A cysteine, set in a loop between an arginine and a serine, marks this site on bacterial arsenate reductase (glutaredoxin). The binder was an antibody Fv. All structures and binding effects described here were computed, not measured.

Target sequence: MPTIEIIHNPRCSKSRAALELLNKKGLSPEVTEYMKNPLSAAQLEQISHKLGLKPSQFVRQGEYSKLGIEIAGSEEGILKQMVEYPILIERPIVIKGDKARLGRPTESILEII

Starting design: VH: EVQLQQSGPGLVKPSQTLSLTCAISGDSVSSKRSAWNWIRQSPSRGLEWLGRTDYFEFWLNDYAVSVKSRITINPDTSKNQFSLQLNSVTPEDTAVYYCAREFSENEDDGDFLGLDVWGQGTMVTVSS VL: QAVVTQPASVSGSPGQSITISCTGTSSDVRYLDFVSWYQQHPGKAPKLIIYEVTERASGISYRFSGSKSGNTASLTISGLQAEDEANYYCSSQLSDISFGGGTKVTVL

Predicted structure:
């Protein structure tokens, strides 16, 4: 049975709601707090593949102005920005095996569990 | 204007349960833009976050590791308040206890930013 | 356990600027991305001054400003006044809320 992982930010209500939903299902997920333990480029590439989304499709565009930087002009550039600035990564992300879903809305995670 | 009013006993015997209540006016305990926290303060440990409860699709709880086995924070929507229960207290739990609101600027993003409204504080002494 | 540390005290004369530091205990500077500052006068509850490193809370004087550089967040009080004499706490909110040990500001 593949391990369930949640890419989690406890400051985010949707991230906490997704974790609670998994717990209510009796699923003991592996919790990755990516703001404390940043994801590598390789990990983000795998997440992008599992989501079926390009980096531009799960980057938090609204956070760029607070950082004082411009969004990169390429998908590779955006992914590198997510490595440097984890706040740019959309959350939560639930991963099971070779599939992943954004928990936005929260119930979307049910599609893979 | 949001205000928090605390109530509860100031003296608790060792091994008993410390129980405090925080009444909310000007906001709702079930607001999606607010989280409801308990913090304590003692001369030896300073300010110490104990936990929070908030509502987003579900009632959610987060508790500090140091007290997780002994703490319960409960909302009460009918009275628009929330409570703290801390079981099996010792003299180390002697402190001023505060409730506090943690705010969010929008309900869609969900990030909480700071503790912008505090209750008046309740001195709780744990003594035989 | 502390995620951030603060000096025990800082003093200044009226009209001067003082700075209070909040230093991460980890080399990962991202613990300082979500620093808040609280002012506490004796016998009173803490009061939010700054959140998200630089954002002044509602009703807070422009004399208070926040900044971050490397592994240190800072609160600066310009035009120091007698009523600024208080304890000041920083907090990190990367995961749980973690408070620094506090800094007593004395106005000479």
């Amino acid at each position: 049975m593949p391990t369930i992982e949640i890419i989690h930010n406890p400051r985010c209500s949707k991230s906490r709601a997704a974790l609670e939903l998994l717990n209510k299902k009796g699923l003991s997920p592996e919790v990755t707090e990516y703001m404390k333990n940043p994801l590598s480029a390789a990990q983000l590439e795998q997440i992008s593949h599992k989501l079926g989304l390009k980096p531009s499709q799960f980057v938090r565009q609204g956070e760029y102005s607070k950082l004082g930087i411009e969004i990169a002009g390429s998908e590779e550039g955006i992914l590198k920005q997510m490595v440097e600035y984890p706040i740019l990564i959309e959350r939560p992300i639930v991963i099971k095996g070779d599939k992943a879903r954004l928990g936005r809305p929260t119930e979307s995670i049910l599609e893979i569990i | 204007e949001v205000q928090l009013q605390q109530s509860g006993p100031g003296l608790v015997k060792p091994s008993q349960t410390l129980s405090l209540t925080c009444a909310i006016s000007g906001d709702s305990v079930s607001s999606k833009r607010s989280a409801w926290n308990w913090i304590r303060q003692s001369p030896s440990r300073g300010l110490e976050w104990l936990g929070r409860t908030d509502y987003f699709e579900f009632w959610l709880n987060d508790y500090a590791v140091s007290v997780k086995s002994r703490i319960t924070i409960n909302p009460d929507t009918s009275k628009n308040q929330f409570s703290l229960q801390l079981n099996s207290v010792t003299p180390e739990d002697t402190a001023v206890y505060y409730c506090a609101r943690e705010f969010s600027e929008n309900e869609d993003d969900g990030d909480f930013l700071g503790l912008d409204v505090w209750g008046q504080g309740t001195m709780v002494t744990v003594s035989s | 356990q502390a995620v951030v540390t603060q000096p025990a005290s800082v003093s200044g004369s009226p009209g001067q600027s003082i700075t209070i530091s909040c230093t991460g205990t980890s080399s990962d500077v991202r613990y300082l991305d979500f620093v808040s500052w609280y002012q506490q006068h004796p016998g009173k509850a803490p009061k939010l001054i700054i959140y998200e490193v630089t954002e002044r809370a509602s009703g807070i004087s422009y004399r208070f400003s926040g900044s971050k550089s490397g592994n240190t967040a800072s609160l600066t009080i310009s035009g120091l006044q007698a009523e600024d004499e208080a304890n000041y706490y920083c907090s990190s909110q990367l995961s749980d809320i973690s408070f620094g040990g506090g800094t007593k500001v004395t106005v000479l």

Binder residues are labelled HC (heavy chain) or LC (light chain), and unlabelled residues are the target's. Numbering is sequential along each chain and follows no antibody scheme.

In the starting design, which served as the first lead, CDR-H2 lay against the helix bearing Ser13, Lys14, Arg16 and Ala17. CDR-H3 ran along the backbone on either side of Cys12 and reached Arg60, Arg91 and Arg104. The light chain touched Arg11, Lys66 and the patch around Met35 and Ile87.

## Candidate 1: HC position 112

HC F112Y added a hydroxyl to a residue whose backbone hydrogen-bonded to Arg11. The mutation appeared inconsequential for predicted binding and was not kept. HC Tyr112 made the same backbone bonds, which suggests that this pose had room for the hydroxyl.

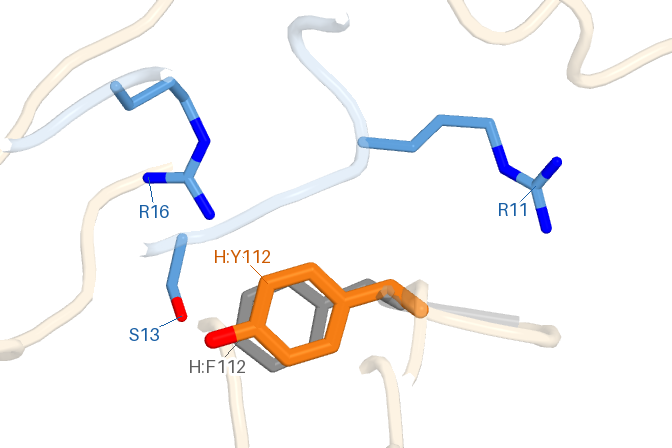
HC F112Y is shown near Arg11, Ser13 and Arg16, with the old side chain gray, the new one orange and target residues blue. Throughout, dashed lines are the polar contacts of just the one model drawn; the discussion ignores those that don't recur across predictions.

## Candidate 2: HC positions 54, 111 and 112

HC D54S/D111Y/F112I replaced aspartates that formed salt bridges with Arg16 and Arg91, respectively, and the phenylalanine bonded to Arg11. Against the target, this candidate was predicted to perform worse than the current lead and was dropped. It could not be placed reliably, so lost charge pairing is only a possible cause.

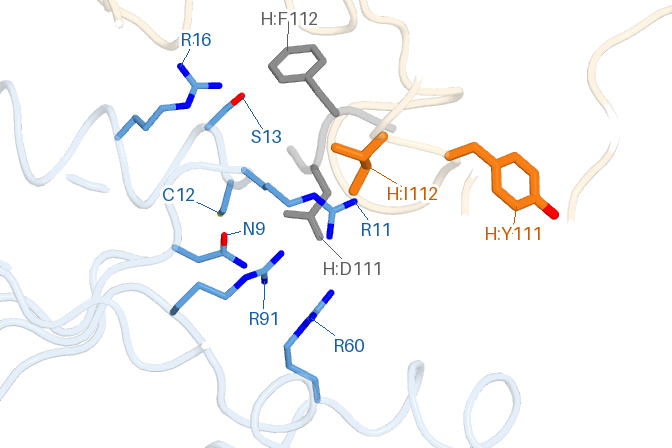
HC D111Y/F112I is laid onto the earlier pose, near Arg11, Cys12, Ser13 and Arg91.

## Candidate 3: CDR-H3 and CDR-L1

HC E107P was combined with LC R30V. HC Glu107 had no stable target contact, while LC Arg30 rested against Pro38 and Pro86. The binder carrying both outperformed the current lead in modelled binding and took its place.

Neither new residue held a contact, and HC Phe112 lost its bond to the Arg11 backbone, so the contacts did not explain the gain. Proline may have stiffened the loop, or shedding an arginine may have suited this basic site.

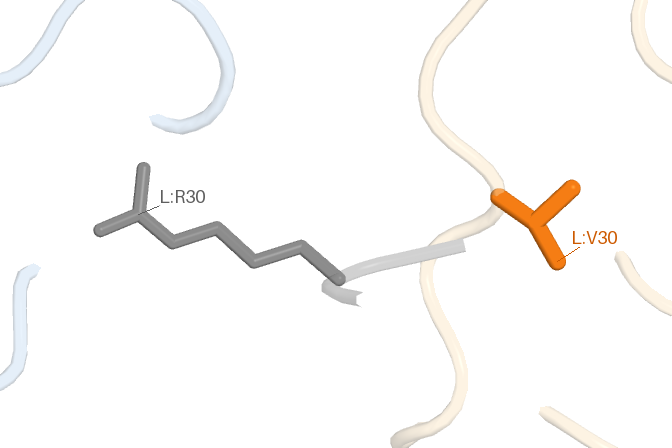
LC R30V is shown with the old binder laid onto the new pose and no target residue close enough to draw.

## Candidate 4: CDR-H3, L1 and L2

This candidate joined HC D109Y to LC F34W/E52P. HC Asp109 had formed salt bridges with Arg60 and Arg91, LC Phe34 had touched Arg11 and Ile87, and LC Glu52 had paired with Lys66. The set seemed to hurt computed binding and was discarded.

HC Tyr109 touched only Arg104, LC Trp34 only Ile87, and LC Pro52 nothing consistently. HC Gly110 also lost its hydrogen bonds to Ser13. Removing acids from a basic surface probably contributed.

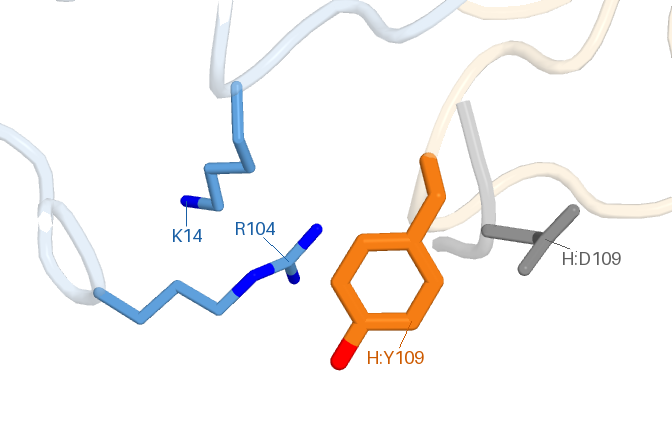
HC D109Y is shown near Lys14 and Arg104, with the old binder laid onto the new pose.

## Candidate 5: HC positions 54, 60 and 109

HC D54N/L60I/D109A neutralized the partner of Arg16, reshaped a leucine lying on Ala17 and Glu20, and removed the acid bridging Arg60 and Arg91. Incorporating these mutations was predicted to reduce affinity sharply, and the lead stood. No dependable pose emerged, though the missing negative charges are a plausible cause.

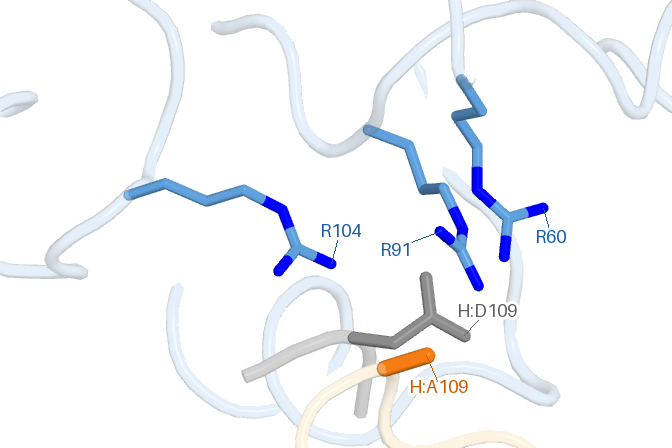
HC D109A is shown with Arg60, Arg91 and Arg104.

## Candidate 6: HC positions 60 and 108

HC L60I/D108W changed the same leucine and an aspartate whose backbone bonded to Arg104. According to the prediction, this candidate bound worse than the current lead, so it was set aside.

HC Ile60 touched Arg16 and Ala17, and HC Trp108 kept the backbone bond. These small contact changes explained little, but lost charge, added bulk or altered branching could each have mattered.

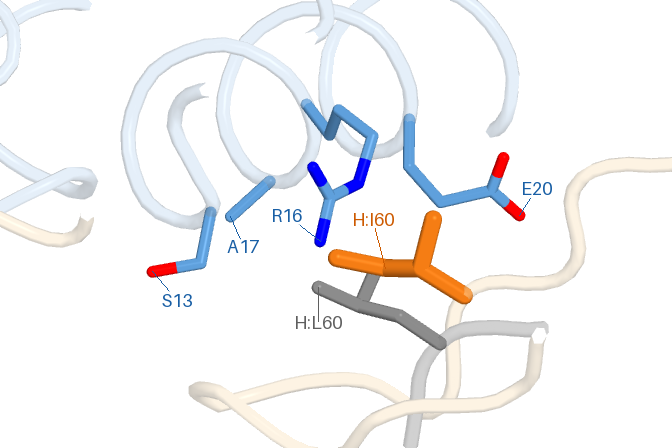
HC L60I is shown beside Ser13, Arg16, Ala17 and Glu20.

## Candidate 7: CDR-H2, L1 and L3

HC E57D came with LC F34S/D96Y. HC Glu57 had hydrogen-bonded to Thr106 near the target's Glu107, LC Phe34 had touched Arg11 and Ile87, and LC Asp96 had no lasting contact. The combination appeared beneficial to predicted binding and became the current lead.

HC Asp57 kept the Thr106 bond and added a salt bridge with Lys14, packing against Pro105 and a bond to the Thr106 backbone. LC Ser34 retained Arg11, while LC Tyr96 stayed free. HC Asp108 also paired with Lys14, and HC Asp54 traded Arg16 for Ser13. Better engagement of Lys14 may have helped, although no mutation was tested alone.

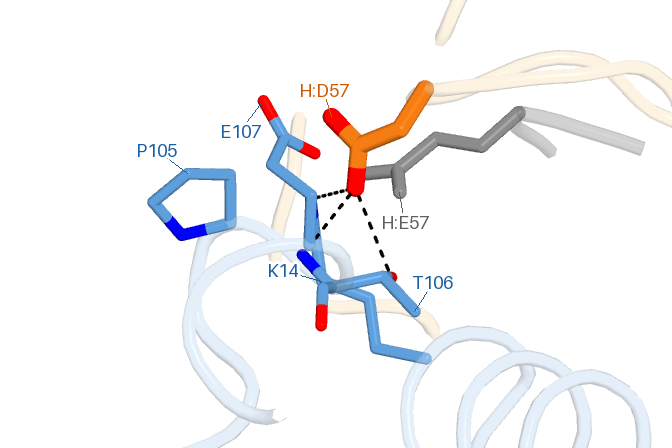
HC E57D is shown with the target's Lys14, Pro105, Thr106 and Glu107.

## Candidate 8: HC positions 57, 58 and 109

HC D57G/F58Y/D109T removed the acids facing Lys14 and the Arg60 and Arg91 pair, and added a hydroxyl to a ring touching Ala17 and Thr106. In the model, it performed far worse against the target than the current lead and was dropped. Its pose was uncertain, but the result was consistent with a need for those acids.

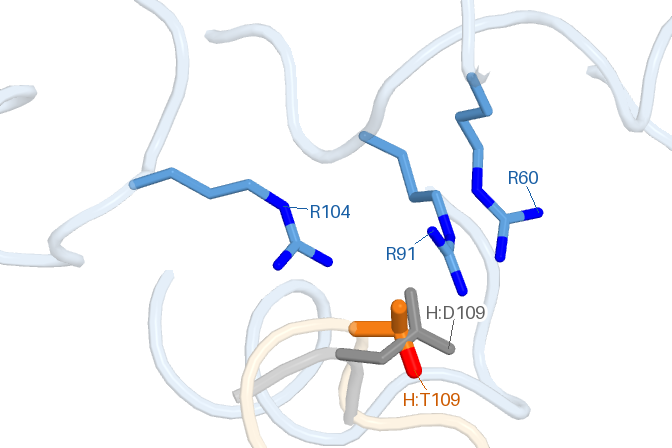
HC D109T is shown with Arg60, Arg91 and Arg104.

## Candidate 9: CDR-H2 and L1

HC D57K reversed the charge paired with Lys14, and LC S34F restored phenylalanine where serine had touched Arg11. The resulting binder fell short of the current lead in predicted binding and was not kept.

HC Lys57 formed a salt bridge with the target's Glu107, and LC Phe34 touched Arg11, Met35 and Ile87. However, Lys14 lost its bridges to HC positions 57 and 108, which may have outweighed those gains.

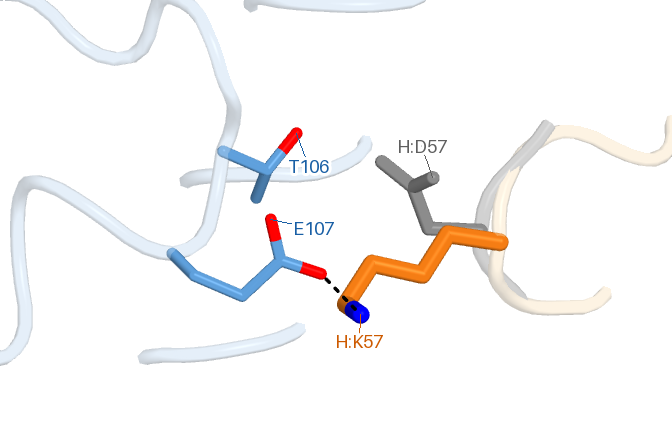
HC D57K is shown near the target's Thr106 and Glu107, with the old binder laid onto the new pose.

## Candidate 10: HC position 56

HC F56E put an acid in place of a ring lying against Ser13 and Lys14. It seemed to help computed binding and was carried forward.

HC Glu56 hydrogen-bonded to Ser13 and formed a salt bridge with Lys14, while packing against both and Ala17. The pose shifted, with HC Asp54 returning to Arg16 and HC Asp57 losing its Thr106 bonds. Glutamate probably suited this spot because it added polar pairing while preserving packing.

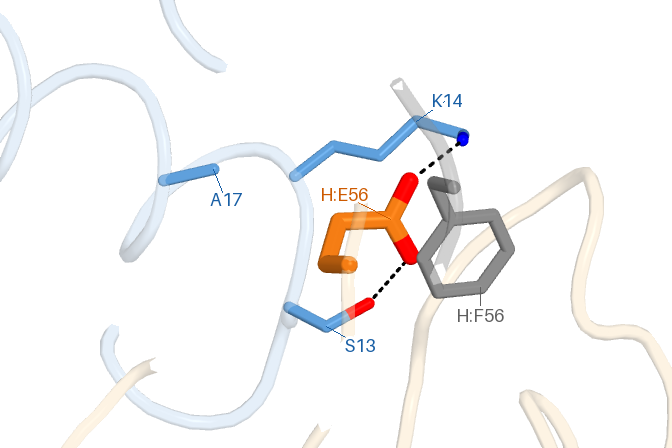
HC F56E is shown with Ser13, Lys14 and Ala17.

## Candidate 11: HC 56 and LC 31

HC E56D shortened that glutamate, and LC Y31L replaced a tyrosine resting on Met35. Incorporating the pair lowered predicted affinity, leaving the lead unchanged.

HC Asp56 kept only the Lys14 bridge, and LC Leu31 made no stable contact. The bond between HC Phe112 and Arg11 also went, as did the bridge between LC Glu52 and Lys66. Shorter reach at either mutated position could have been responsible.

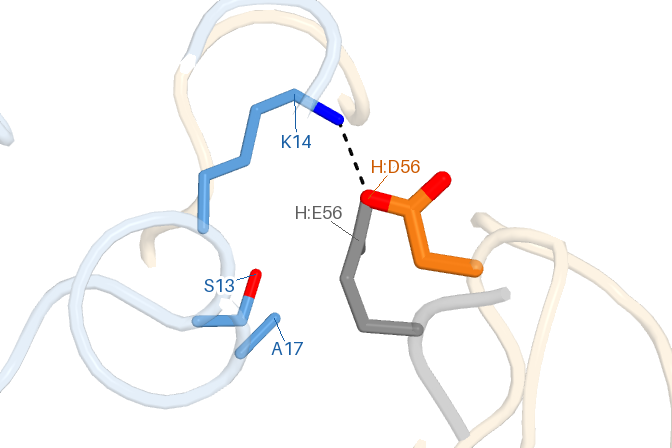
HC E56D is shown with Ser13, Lys14 and Ala17.

## Candidate 12: tryptophans in CDR-H3 and L1

HC D109W accompanied LC V30W/D33W. HC Asp109 had bridged Arg60 and Arg91, LC Val30 had no regular partner, and LC Asp33 had only grazed Arg11, Met35 and Ile87. The prediction had this candidate binding far worse than the current lead, and it was discarded.

Both LC tryptophans packed around Met35, but HC Trp109 kept only its backbone bonds. The added hydrophobic contact apparently could not offset the lost salt bridges.

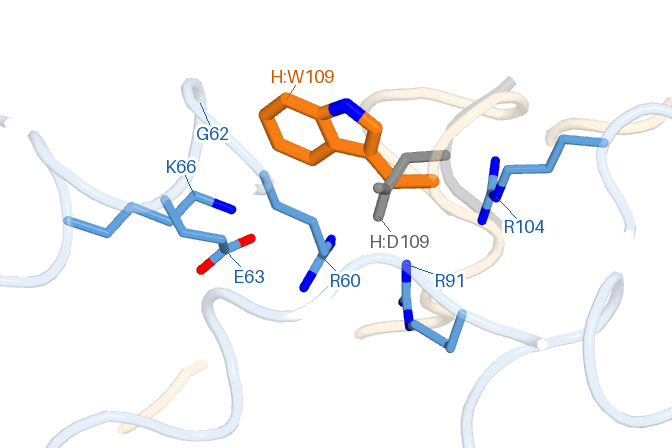
HC D109W is shown among Arg60, Glu63, Lys66, Arg91 and Arg104.

## Candidate 13: CDR-H2, H3 and L3

HC E56D/G110Y was joined by LC L94R. HC Glu56 had engaged Ser13, Lys14 and Ala17, HC Gly110 had bonded to Ser13 through its backbone, and LC Leu94 had touched Met35. The set appeared strongly detrimental to modelled binding and was dropped.

In a shifted pose, HC Asp56 still held Ser13 and Lys14, and LC Arg94 paired with Glu33. HC Tyr110 lost the Ser13 bonds and merely brushed Arg11. That close backbone approach may require glycine, though this mutation was not isolated.

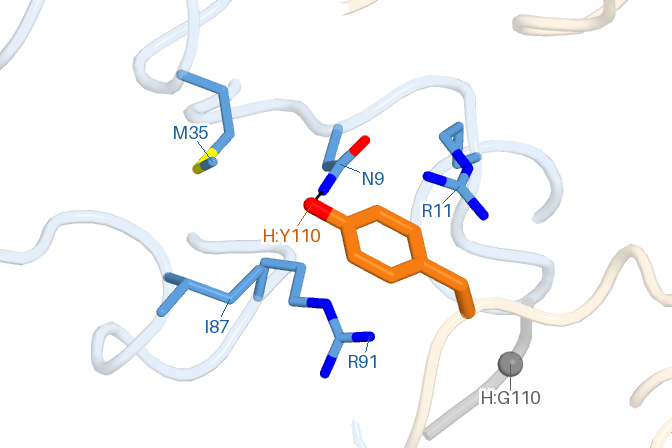
HC G110Y is shown near Arg11, Met35, Ile87 and Arg91, with the old binder laid onto the new pose.

## Candidate 14: HC position 112 again

HC F112Y was tried in the current lead, where the phenylalanine bonded to the Arg11 backbone and lay against Ser13. Its predicted performance against the target was far worse than the lead's, so phenylalanine stayed.

HC Tyr112 hydrogen-bonded to Arg16 instead, and HC Asp111 lost its packing and salt bridge with Arg11. The hydroxyl tolerated in the starting design probably displaced the loop in this altered pose.

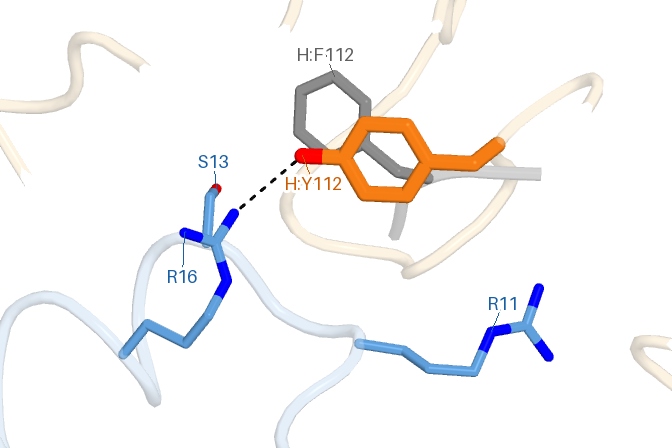
HC F112Y is shown with Arg11, Ser13 and Arg16.

## Candidate 15: LC position 28

LC D28E lengthened an aspartate that just reached Lys36 and Asn37. The binder carrying it roughly matched the current lead in predicted binding and was not adopted. LC Glu28 formed a salt bridge with Lys36, but such pairs at an interface's edge may add little because water competes for them.

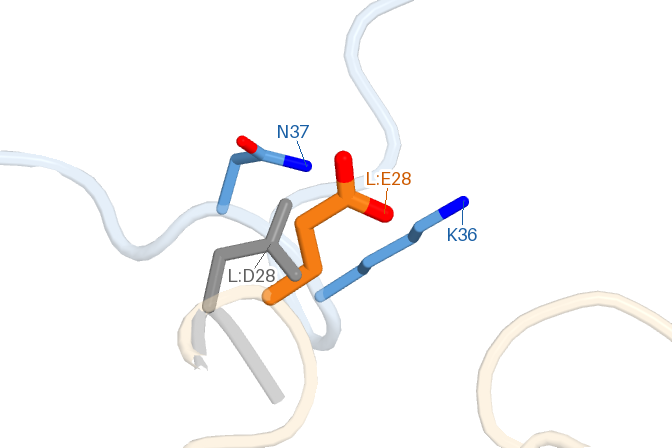
LC D28E is shown with Lys36 and Asn37.

## What the predictions favored

Candidate 10 was the best overall, carrying HC F56E/E57D/E107P and LC R30V/F34S/D96Y. It was predicted to bind far better than the start, with a confidently modelled interface.

Final design: VH: EVQLQQSGPGLVKPSQTLSLTCAISGDSVSSKRSAWNWIRQSPSRGLEWLGRTDYEDFWLNDYAVSVKSRITINPDTSKNQFSLQLNSVTPEDTAVYYCAREFSENPDDGDFLGLDVWGQGTMVTVSS VL: QAVVTQPASVSGSPGQSITISCTGTSSDVVYLDSVSWYQQHPGKAPKLIIYEVTERASGISYRFSGSKSGNTASLTISGLQAEDEANYYCSSQLSYISFGGGTKVTVL

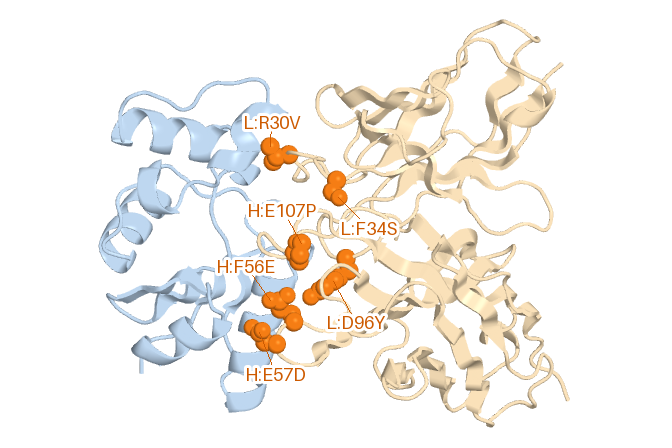
The final complex is shown with the target pale blue, the binder pale orange and side chains that differ from the start as orange spheres.

The predictions favored acids placed against this basic site. The clearest case was HC Glu56, facing Ser13 and Lys14. HC Asp54 paired with Arg16, HC Asp109 and HC Asp111 with Arg60 and Arg91, and LC Glu52 with Arg11 and Lys66. Candidates that removed these acids, or the acids at HC 57 or HC 108, all fared worse, though each carried other mutations too.

The favored design also kept HC Gly110 and HC Phe112 against the backbone flanking Cys12. Hydrophobic side chains completed the interface, with HC Phe58 and HC Leu60 over Ala17, and LC Tyr31 and LC Leu94 on Met35. The predictions argued against trading central acids for aromatic bulk, enlarging HC Gly110, or placing tyrosine at HC 112 in the final pose.